Nanobody variants against a four helix bundle protein

The target was a four helix bundle protein from Nautiliaceae, and the site was a mostly helical surface with a short connecting loop.

Target sequence: MENENVILDKSYNFALRIIKVYKFLNTQKEFILSKQLLRSGTSIGANITEAQEAISKKDFKNQMSIALKEAAESRYWVKLLKDSEYLTQKQAKSLLDDLEEIIKILSKIVKNAN

Starting nanobody: EVQLLESGGGEVQPGGSLRLSCAASGFKVGLEWMSWYRQAPGKQREWVSTILSEDKTNYAESVKGRFTISRDNAKNTLYLQMSSLRAEDTAVYYCATFDILNRNPGKNLKGYYWGQGTLVTVKP

In silico complex, binder last:
């Protein structure tokens, strides 16, 4: 429905931002934390996309719960990249603002899925 | 609107020094990744240096120990102090910022904003 279109779009745009962060940090020889963020940050939208093909309400809830966990993990990696000075405070805040919007939407979807 | 304007290029003898400046507008220099690149005639643009944070700077091996990247947040200006210059340092030098603040990146997938460059010539 309307929320499904919003979360698909937001998670895809977030994934593109994370790919850009990953590529830039590779030029700066940061391969470890950036790779972790790439995996978790792009998995959010991947799981939401898989959930659109769910065969049951339980399957849908499970896939969206995985996406929510990936968003929480991504939050952790962004905070580490900020605190290790690979991201500026403003860059990290902007990424975290995206993640909080995504987490809020996913939390409502998971709560309301039966 | 992001704008970057380089200055300070010129001709110099081998072993000499120059300081390049990059005046920025449309964003704050202290809040973004800032880099210097250079392009010699007939060559690909190559990375020179990046400042990630106040105390985190990286340099290409070819310039390490000779070039220093810095910034002045009050003047919103990035600098490249070049010393012990060599003929192979002759190039157009570009200031760049890499923007990840755009929350809708589909319109700007590359993420770089470039200045027009300033020419540095180290005489043989």
């Amino acid at each position: 429905m309307e929320n499904e279109n919003v979360i698909l779009d937001k998670s895809y745009n977030f994934a593109l931002r994370i790919i850009k962060v990953y590529k830039f940090l590779n030029t700066q020889k940061e391969f470890i934390l950036s790779k972790q963020l790439l995996r978790s940050g792009t998995s959010i939208g991947a799981n939401i996309t898989e959930a659109q093909e769910a065969i049951s309400k339980k399957d849908f809830k499970n896939q969206m719960s995985i996406a929510l966990k990936e968003a929480a993990e991504s939050r952790y990696w962004v905070k580490l990249l900020k605190d290790s000075e690979y991201l500026t405070q403003k860059q990290a805040k902007s990424l975290l603002d995206d993640l909080e919007e995504i987490i809020k939407i996913l939390s409502k979807i998971v709560k309301n899925a039966n | 609107e992001v704008q970057l304007l380089e200055s300070g290029g010129g001709e110099v003898q081998p072993g000499g020094s120059l300081r390049l400046s990059c005046a920025a507008s449309g964003f704050k220099v202290g809040l973004e990744w800032m880099s210097w690149y250079r392009q010699a005639p007939g060559k690909q643009r190559e990375w020179v240096s990046t400042i990630l944070s106040e105390d985190k700077t990286n340099y290409a091996e070819s310039v390490k120990g000779r070039f220093t990247i810095s910034r002045d947040n009050a003047k919103n200006t990035l600098y490249l102090q070049m010393s012990s210059l060599r003929a192979e340092d002759t190039a157009v030098y570009y200031c760049a910022t890499f923007d990840i603040l755009n929350r809708n990146p589909g319109k700007n997938l590359k993420g770089y904003y470039w200045g027009q460059g300033t020419l540095v010539t180290v005489k043989p």

On the target, Val21, Phe24, Leu25 and Leu87 formed a hydrophobic patch beside the loop from Glu85 to Thr88, bordered by polar residues including Arg17, Lys20, Gln91 and Asp98. All structures and effects described here were computed predictions, not measurements.

The first candidate carried I100K in CDR3, where Ile100 lay against the target's Lys20, Val21 and Gln91 and made a backbone hydrogen bond to Arg17. It was expected to reduce affinity greatly. No reliable binding pose emerged, probably because a charge is costly to bury beside Val21 and the positive Lys20.

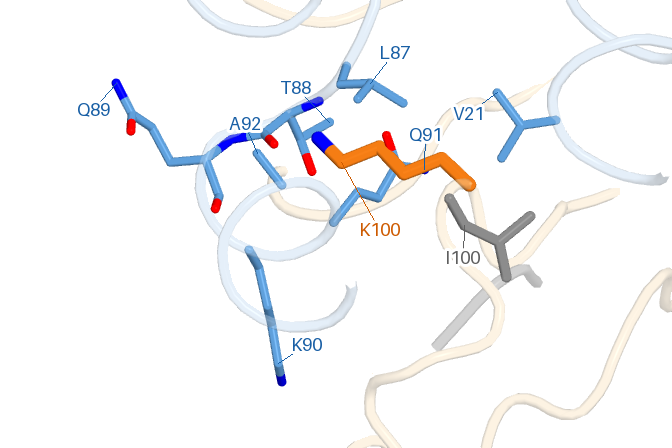
I100K laid onto the earlier pose near target Val21 and Gln91, with the old side chain gray, the new one orange and target residues blue. Only one of the repeated predictions is pictured each time, with dashes for its possible hydrogen bonds; the text goes by what most predictions agree on, which may be fewer bonds.

Next came L52I in CDR2, at a leucine touching the target's Phe24 and Tyr86. Predicted affinity fell sharply, and the nanobody could not be placed with confidence. Isoleucine is similarly hydrophobic but branches nearer the backbone, so shape may have mattered here.

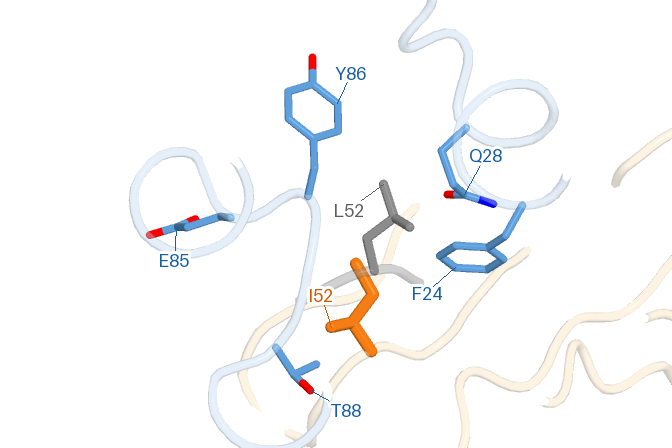
L52I beside target Phe24 and Tyr86.

L31I was paired with T50R. In CDR1, Leu31 touched the target's Lys90 and made a backbone hydrogen bond to Thr88; in CDR2, Thr50 met the target's Phe24 and hydrogen bonded to Gln28. A large loss of affinity was expected, and the pose was uncertain. Arginine may have crowded the threonine's space, although neither mutation was tested alone.

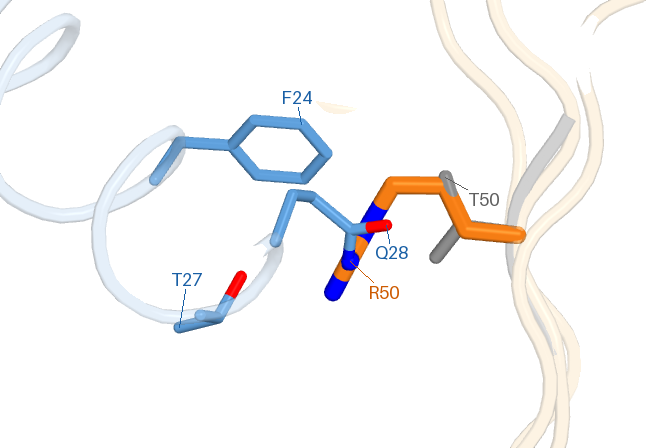
T50R laid onto the earlier pose, with target Phe24, Thr27 and Gln28.

R103Y replaced a CDR3 arginine that formed salt bridges with the target's Asp98 and Glu101 while lying against the like-charged Arg17. This was expected to reduce affinity. Tyrosine contacted Arg17 and Lys20, but the salt bridges vanished, as did the backbone hydrogen bond from nanobody Asp99 to Lys20. Pairing with the acids apparently outweighed any repulsion from Arg17.

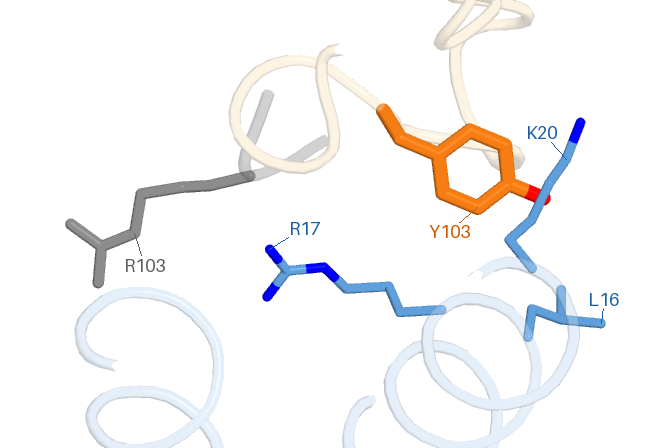
R103Y near target Leu16, Arg17 and Lys20, with the old binder laid onto the new pose.

D55R reversed the charge of a CDR2 residue that had no consistent contact with the target. It was expected to enhance affinity greatly, and this candidate became the best design so far. Arg55 formed a salt bridge with the target's Glu85, plausibly turning repulsion between acids into attraction. Elsewhere, nanobody Asn104 gained a hydrogen bond to target Asn13, while Glu32 lost its bond to target Gln91 and Leu52 lost touch with target Phe24.

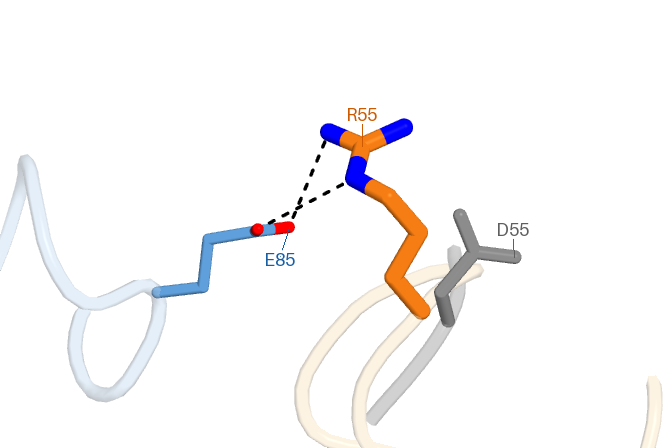
D55R with target Glu85.

On that background, P105A altered a CDR3 proline resting on the target's Asn13, Leu16 and Arg17. Expected affinity was essentially unchanged, so proline stayed. Alanine only grazed Leu16 and the nanobody's Asn104 hydrogen bond disappeared, suggesting that these contacts contributed little.

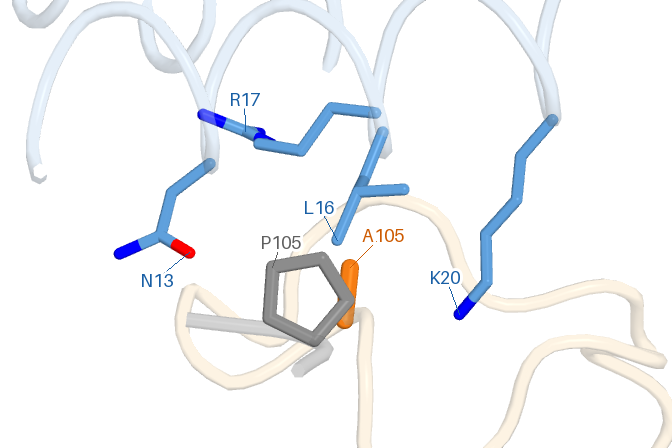
P105A with target Asn13, Leu16, Arg17 and Lys20.

Another candidate combined L31F, at the leucine beside the target's Thr88 and Lys90, with G111P, at a CDR3 glycine that just brushed the target's Lys20. Together they were expected to reduce affinity severely, and no dependable pose was found. Either the bulky ring or proline's constraint on the loop could have been responsible.

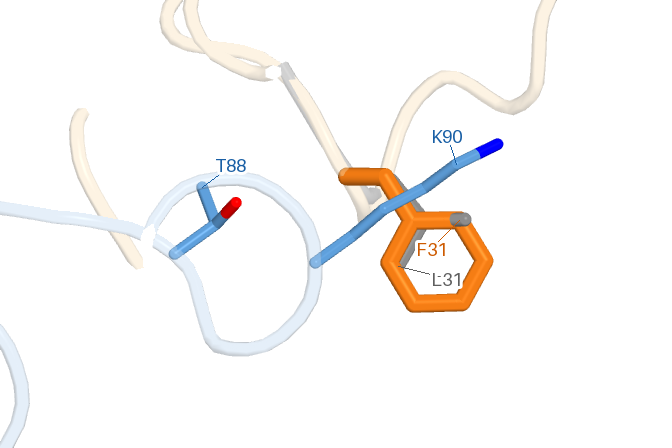
L31F laid onto the earlier pose, with target Thr88 and Lys90.

W33Y and S53N came together. Trp33 in CDR1 covered the target's Val21, Phe24, Leu25, Leu87 and Gln91, hydrogen bonding to Gln91 and the Tyr86 backbone, while Ser53 in CDR2 hydrogen bonded to target Glu85. Predicted affinity dropped steeply, leaving the placement uncertain. Tyrosine probably could not reproduce the fit of the broad indole ring, though asparagine may have contributed.

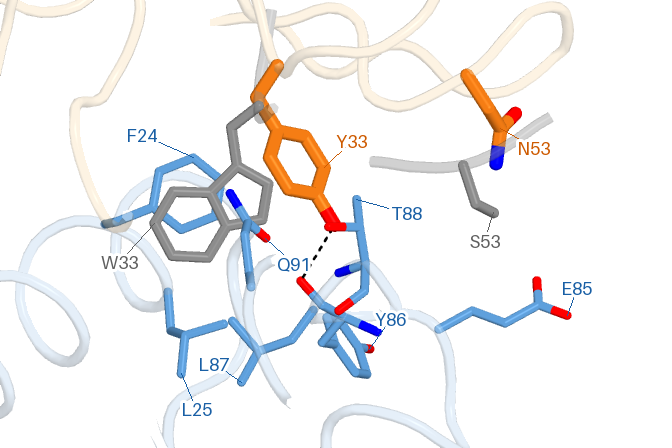
W33Y and S53N with target Phe24, Glu85, Tyr86, Leu87 and Gln91.

L31D put an acid in place of the leucine that touched the target's Lys90 and bonded through its backbone to Thr88. The mutation was expected to enhance affinity and was carried forward with D55R. Asp31 kept both contacts, nanobody Glu32 regained its hydrogen bond to target Gln91, and nanobody Tyr112 reached target Phe24. A negative charge likely suited the neighborhood of Lys90, although no salt bridge appeared in this candidate.

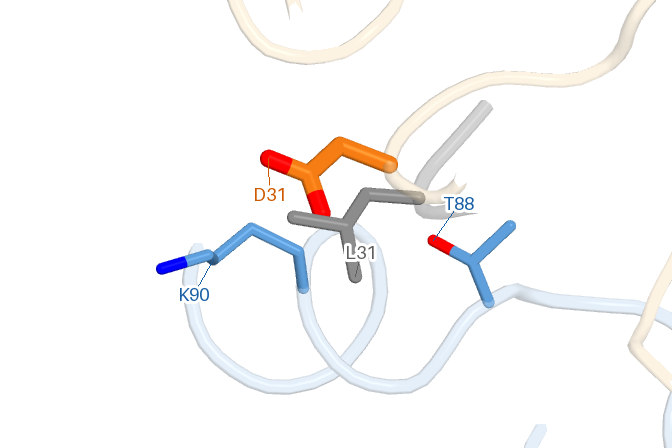
L31D with target Thr88 and Lys90.

In CDR3, D99P was combined with G106R. Asp99 made a backbone hydrogen bond to the target's Lys20, and Gly106 had no steady partner. Higher affinity was expected, and both mutations joined the best design so far. Pro99 preserved the backbone bond, and Arg106 lay across the target's Tyr12 and Leu16. Nanobody Ser53 and Arg55 added backbone-mediated hydrogen bonds with target Glu85, and Arg103 reached target Asp97, while Asn104 lost its bond to target Asn13. Proline may have steadied the loop as arginine widened the interface, but their effects could not be separated.

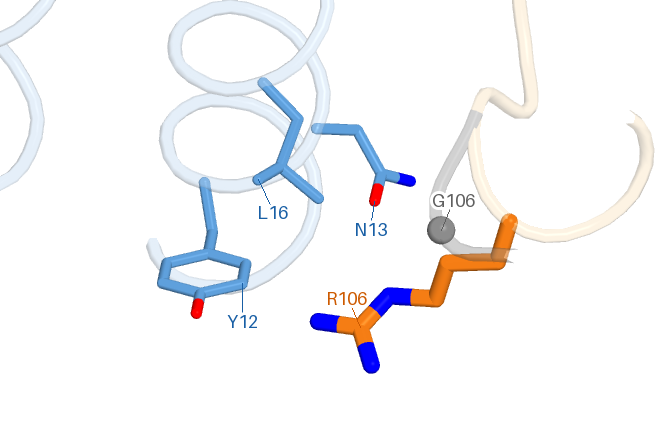
G106R with target Tyr12, Asn13 and Leu16.

L101Y enlarged a CDR3 leucine that sat against the target's Lys90 and Gln91, with backbone hydrogen bonds to Arg17 and Ser94. Affinity was expected to fall. Tyrosine kept those bonds and the Lys90 contact but lost Gln91. The newly added bonds to target Glu85 also went, along with a contact between framework Trp47 and target Gln28, so the ring may have shifted the whole nanobody.

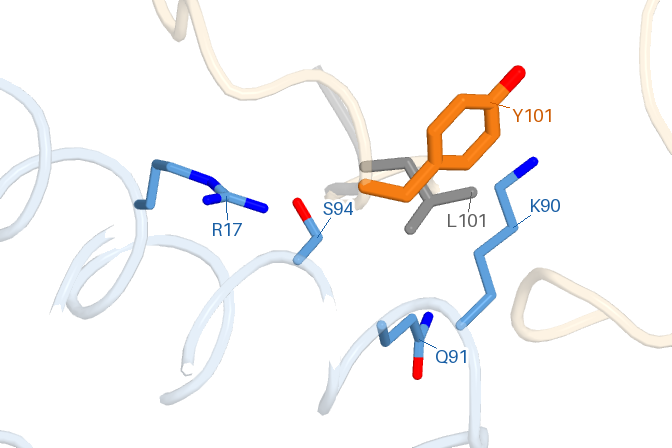
L101Y with target Arg17, Lys90, Gln91 and Ser94.

K56N shortened a CDR2 lysine lying along the target's Glu85 and Tyr86. It made no appreciable difference to predicted affinity and was not kept. Asparagine gave up Tyr86 but hydrogen bonded to the Glu85 backbone, and nanobody Leu52 returned to target Phe24, perhaps an even exchange.

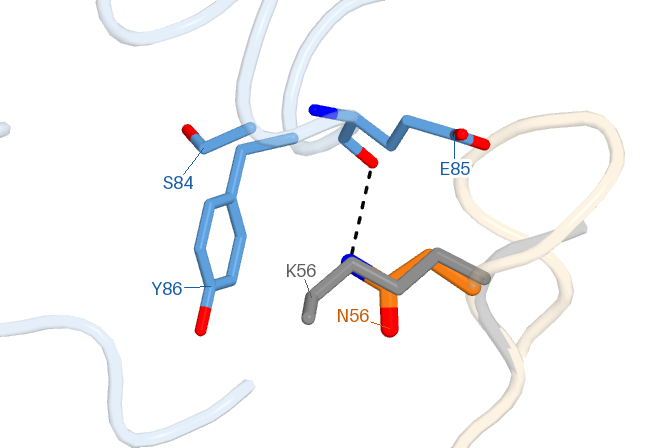
K56N with target Ser84, Glu85 and Tyr86.

T50Y revisited the threonine that touched the target's Phe24 and hydrogen bonded to Gln28. This candidate was expected to reduce affinity. Tyrosine still touched both residues but lacked the hydrogen bond; nanobody Trp33 also lost target Leu25, and Ser53 lost its bonds to target Glu85. A large side chain here seemed to displace its neighbors.

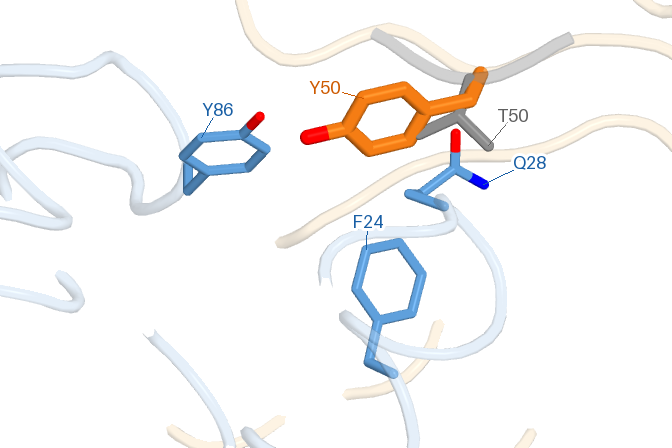
T50Y with target Phe24, Gln28 and Tyr86.

W33F was then paired with S53N, changing the tryptophan on the hydrophobic patch and the serine that now bonded to both the side chain and backbone of target Glu85. The expected effect was reduced affinity. Phe33 retained the target's Phe24, Leu87 and Gln91 but lost Val21, Leu25 and the tryptophan's hydrogen bonds. Asn53 bonded only to the Glu85 backbone, and nanobody Arg55 lost its backbone bond, though Asp31 gained a salt bridge to target Lys90. The smaller ring was a plausible cause, but it was never tested alone.

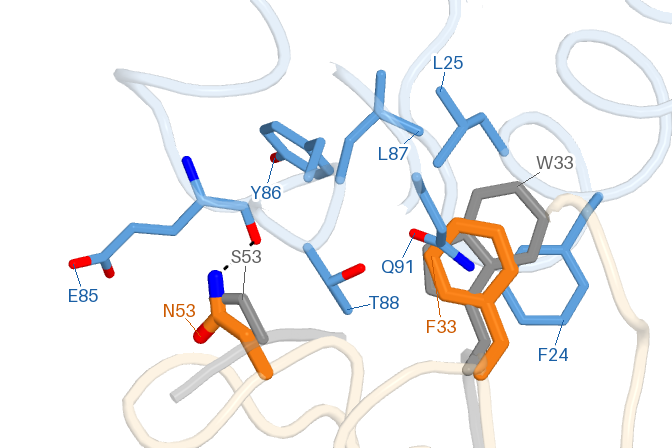
W33F and S53N with target Phe24, Leu25, Glu85, Leu87 and Gln91.

N108R changed a CDR3 asparagine that by then only skimmed the target's Lys20. Predicted affinity held about level, and the mutation was dropped. Arginine made the same marginal contact, suggesting that this side chain had little part in the interface.

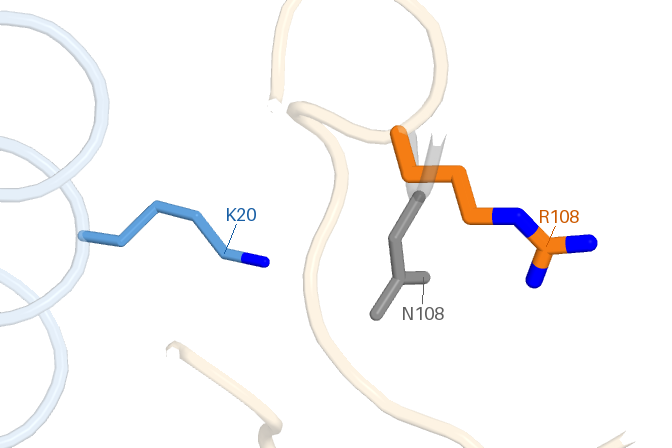
N108R with target Lys20.

P105A was tried again, now beside nanobody Arg106, with the proline still resting on the target's Asn13, Leu16 and Arg17. Once more, little change in affinity was expected, and proline remained. Alanine touched Leu16, and both it and nanobody Arg103 made backbone hydrogen bonds to Asn13, possibly offsetting the lost ring contacts.

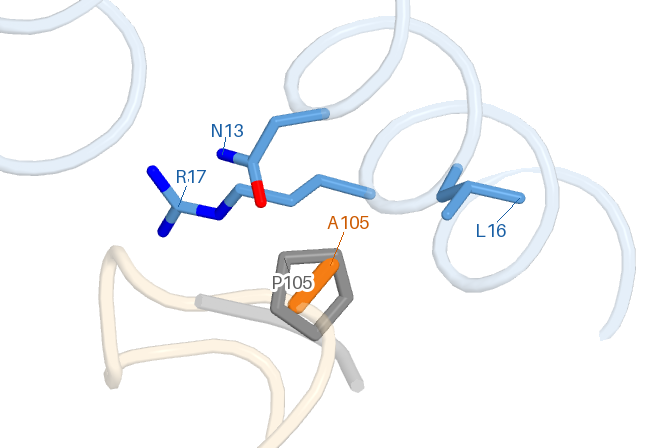
P105A with target Asn13, Leu16 and Arg17.

The best design overall carried L31D, D55R, D99P and G106R. Its interface was modelled with confidence, and its expected affinity was far above that of the starting nanobody.

Final sequence: EVQLLESGGGEVQPGGSLRLSCAASGFKVGDEWMSWYRQAPGKQREWVSTILSERKTNYAESVKGRFTISRDNAKNTLYLQMSSLRAEDTAVYYCATFPILNRNPRKNLKGYYWGQGTLVTVKP

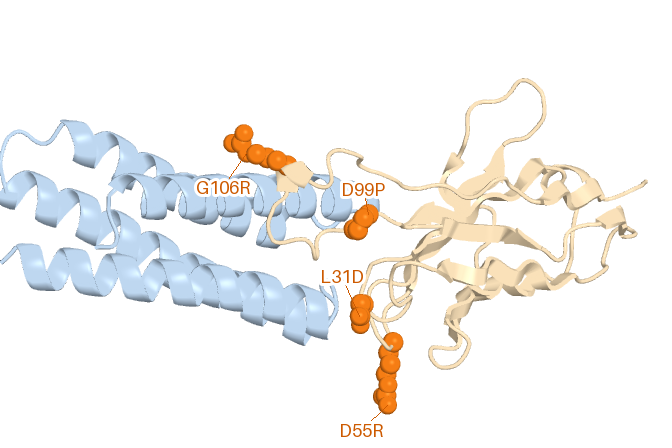
The final complex, with the target pale blue, the binder pale orange and side chains differing from the start as orange spheres.

Taken together, the predictions favored a closely fitted hydrophobic center on the nanobody: Trp33 over the target's Val21, Phe24, Leu25 and Leu87, supported by aliphatic Leu52, Ile100 and Leu101, with the small Thr50 hydrogen bonding to target Gln28. Around it they favored complementary charges, with Arg55 by target Glu85, Asp31 near target Lys90, and Arg103 paired with target Asp98 and Glu101. Nanobody Pro99 and Arg106 were favored as a pair, while positions 56, 105 and 108 tolerated the substitutions tried. The predictions argued against lysine at 100, isoleucine at 52, bulky residues at 50 or 101, and loss of the salt bridges at 103, and they disfavored both candidates that replaced Trp33 with a smaller ring.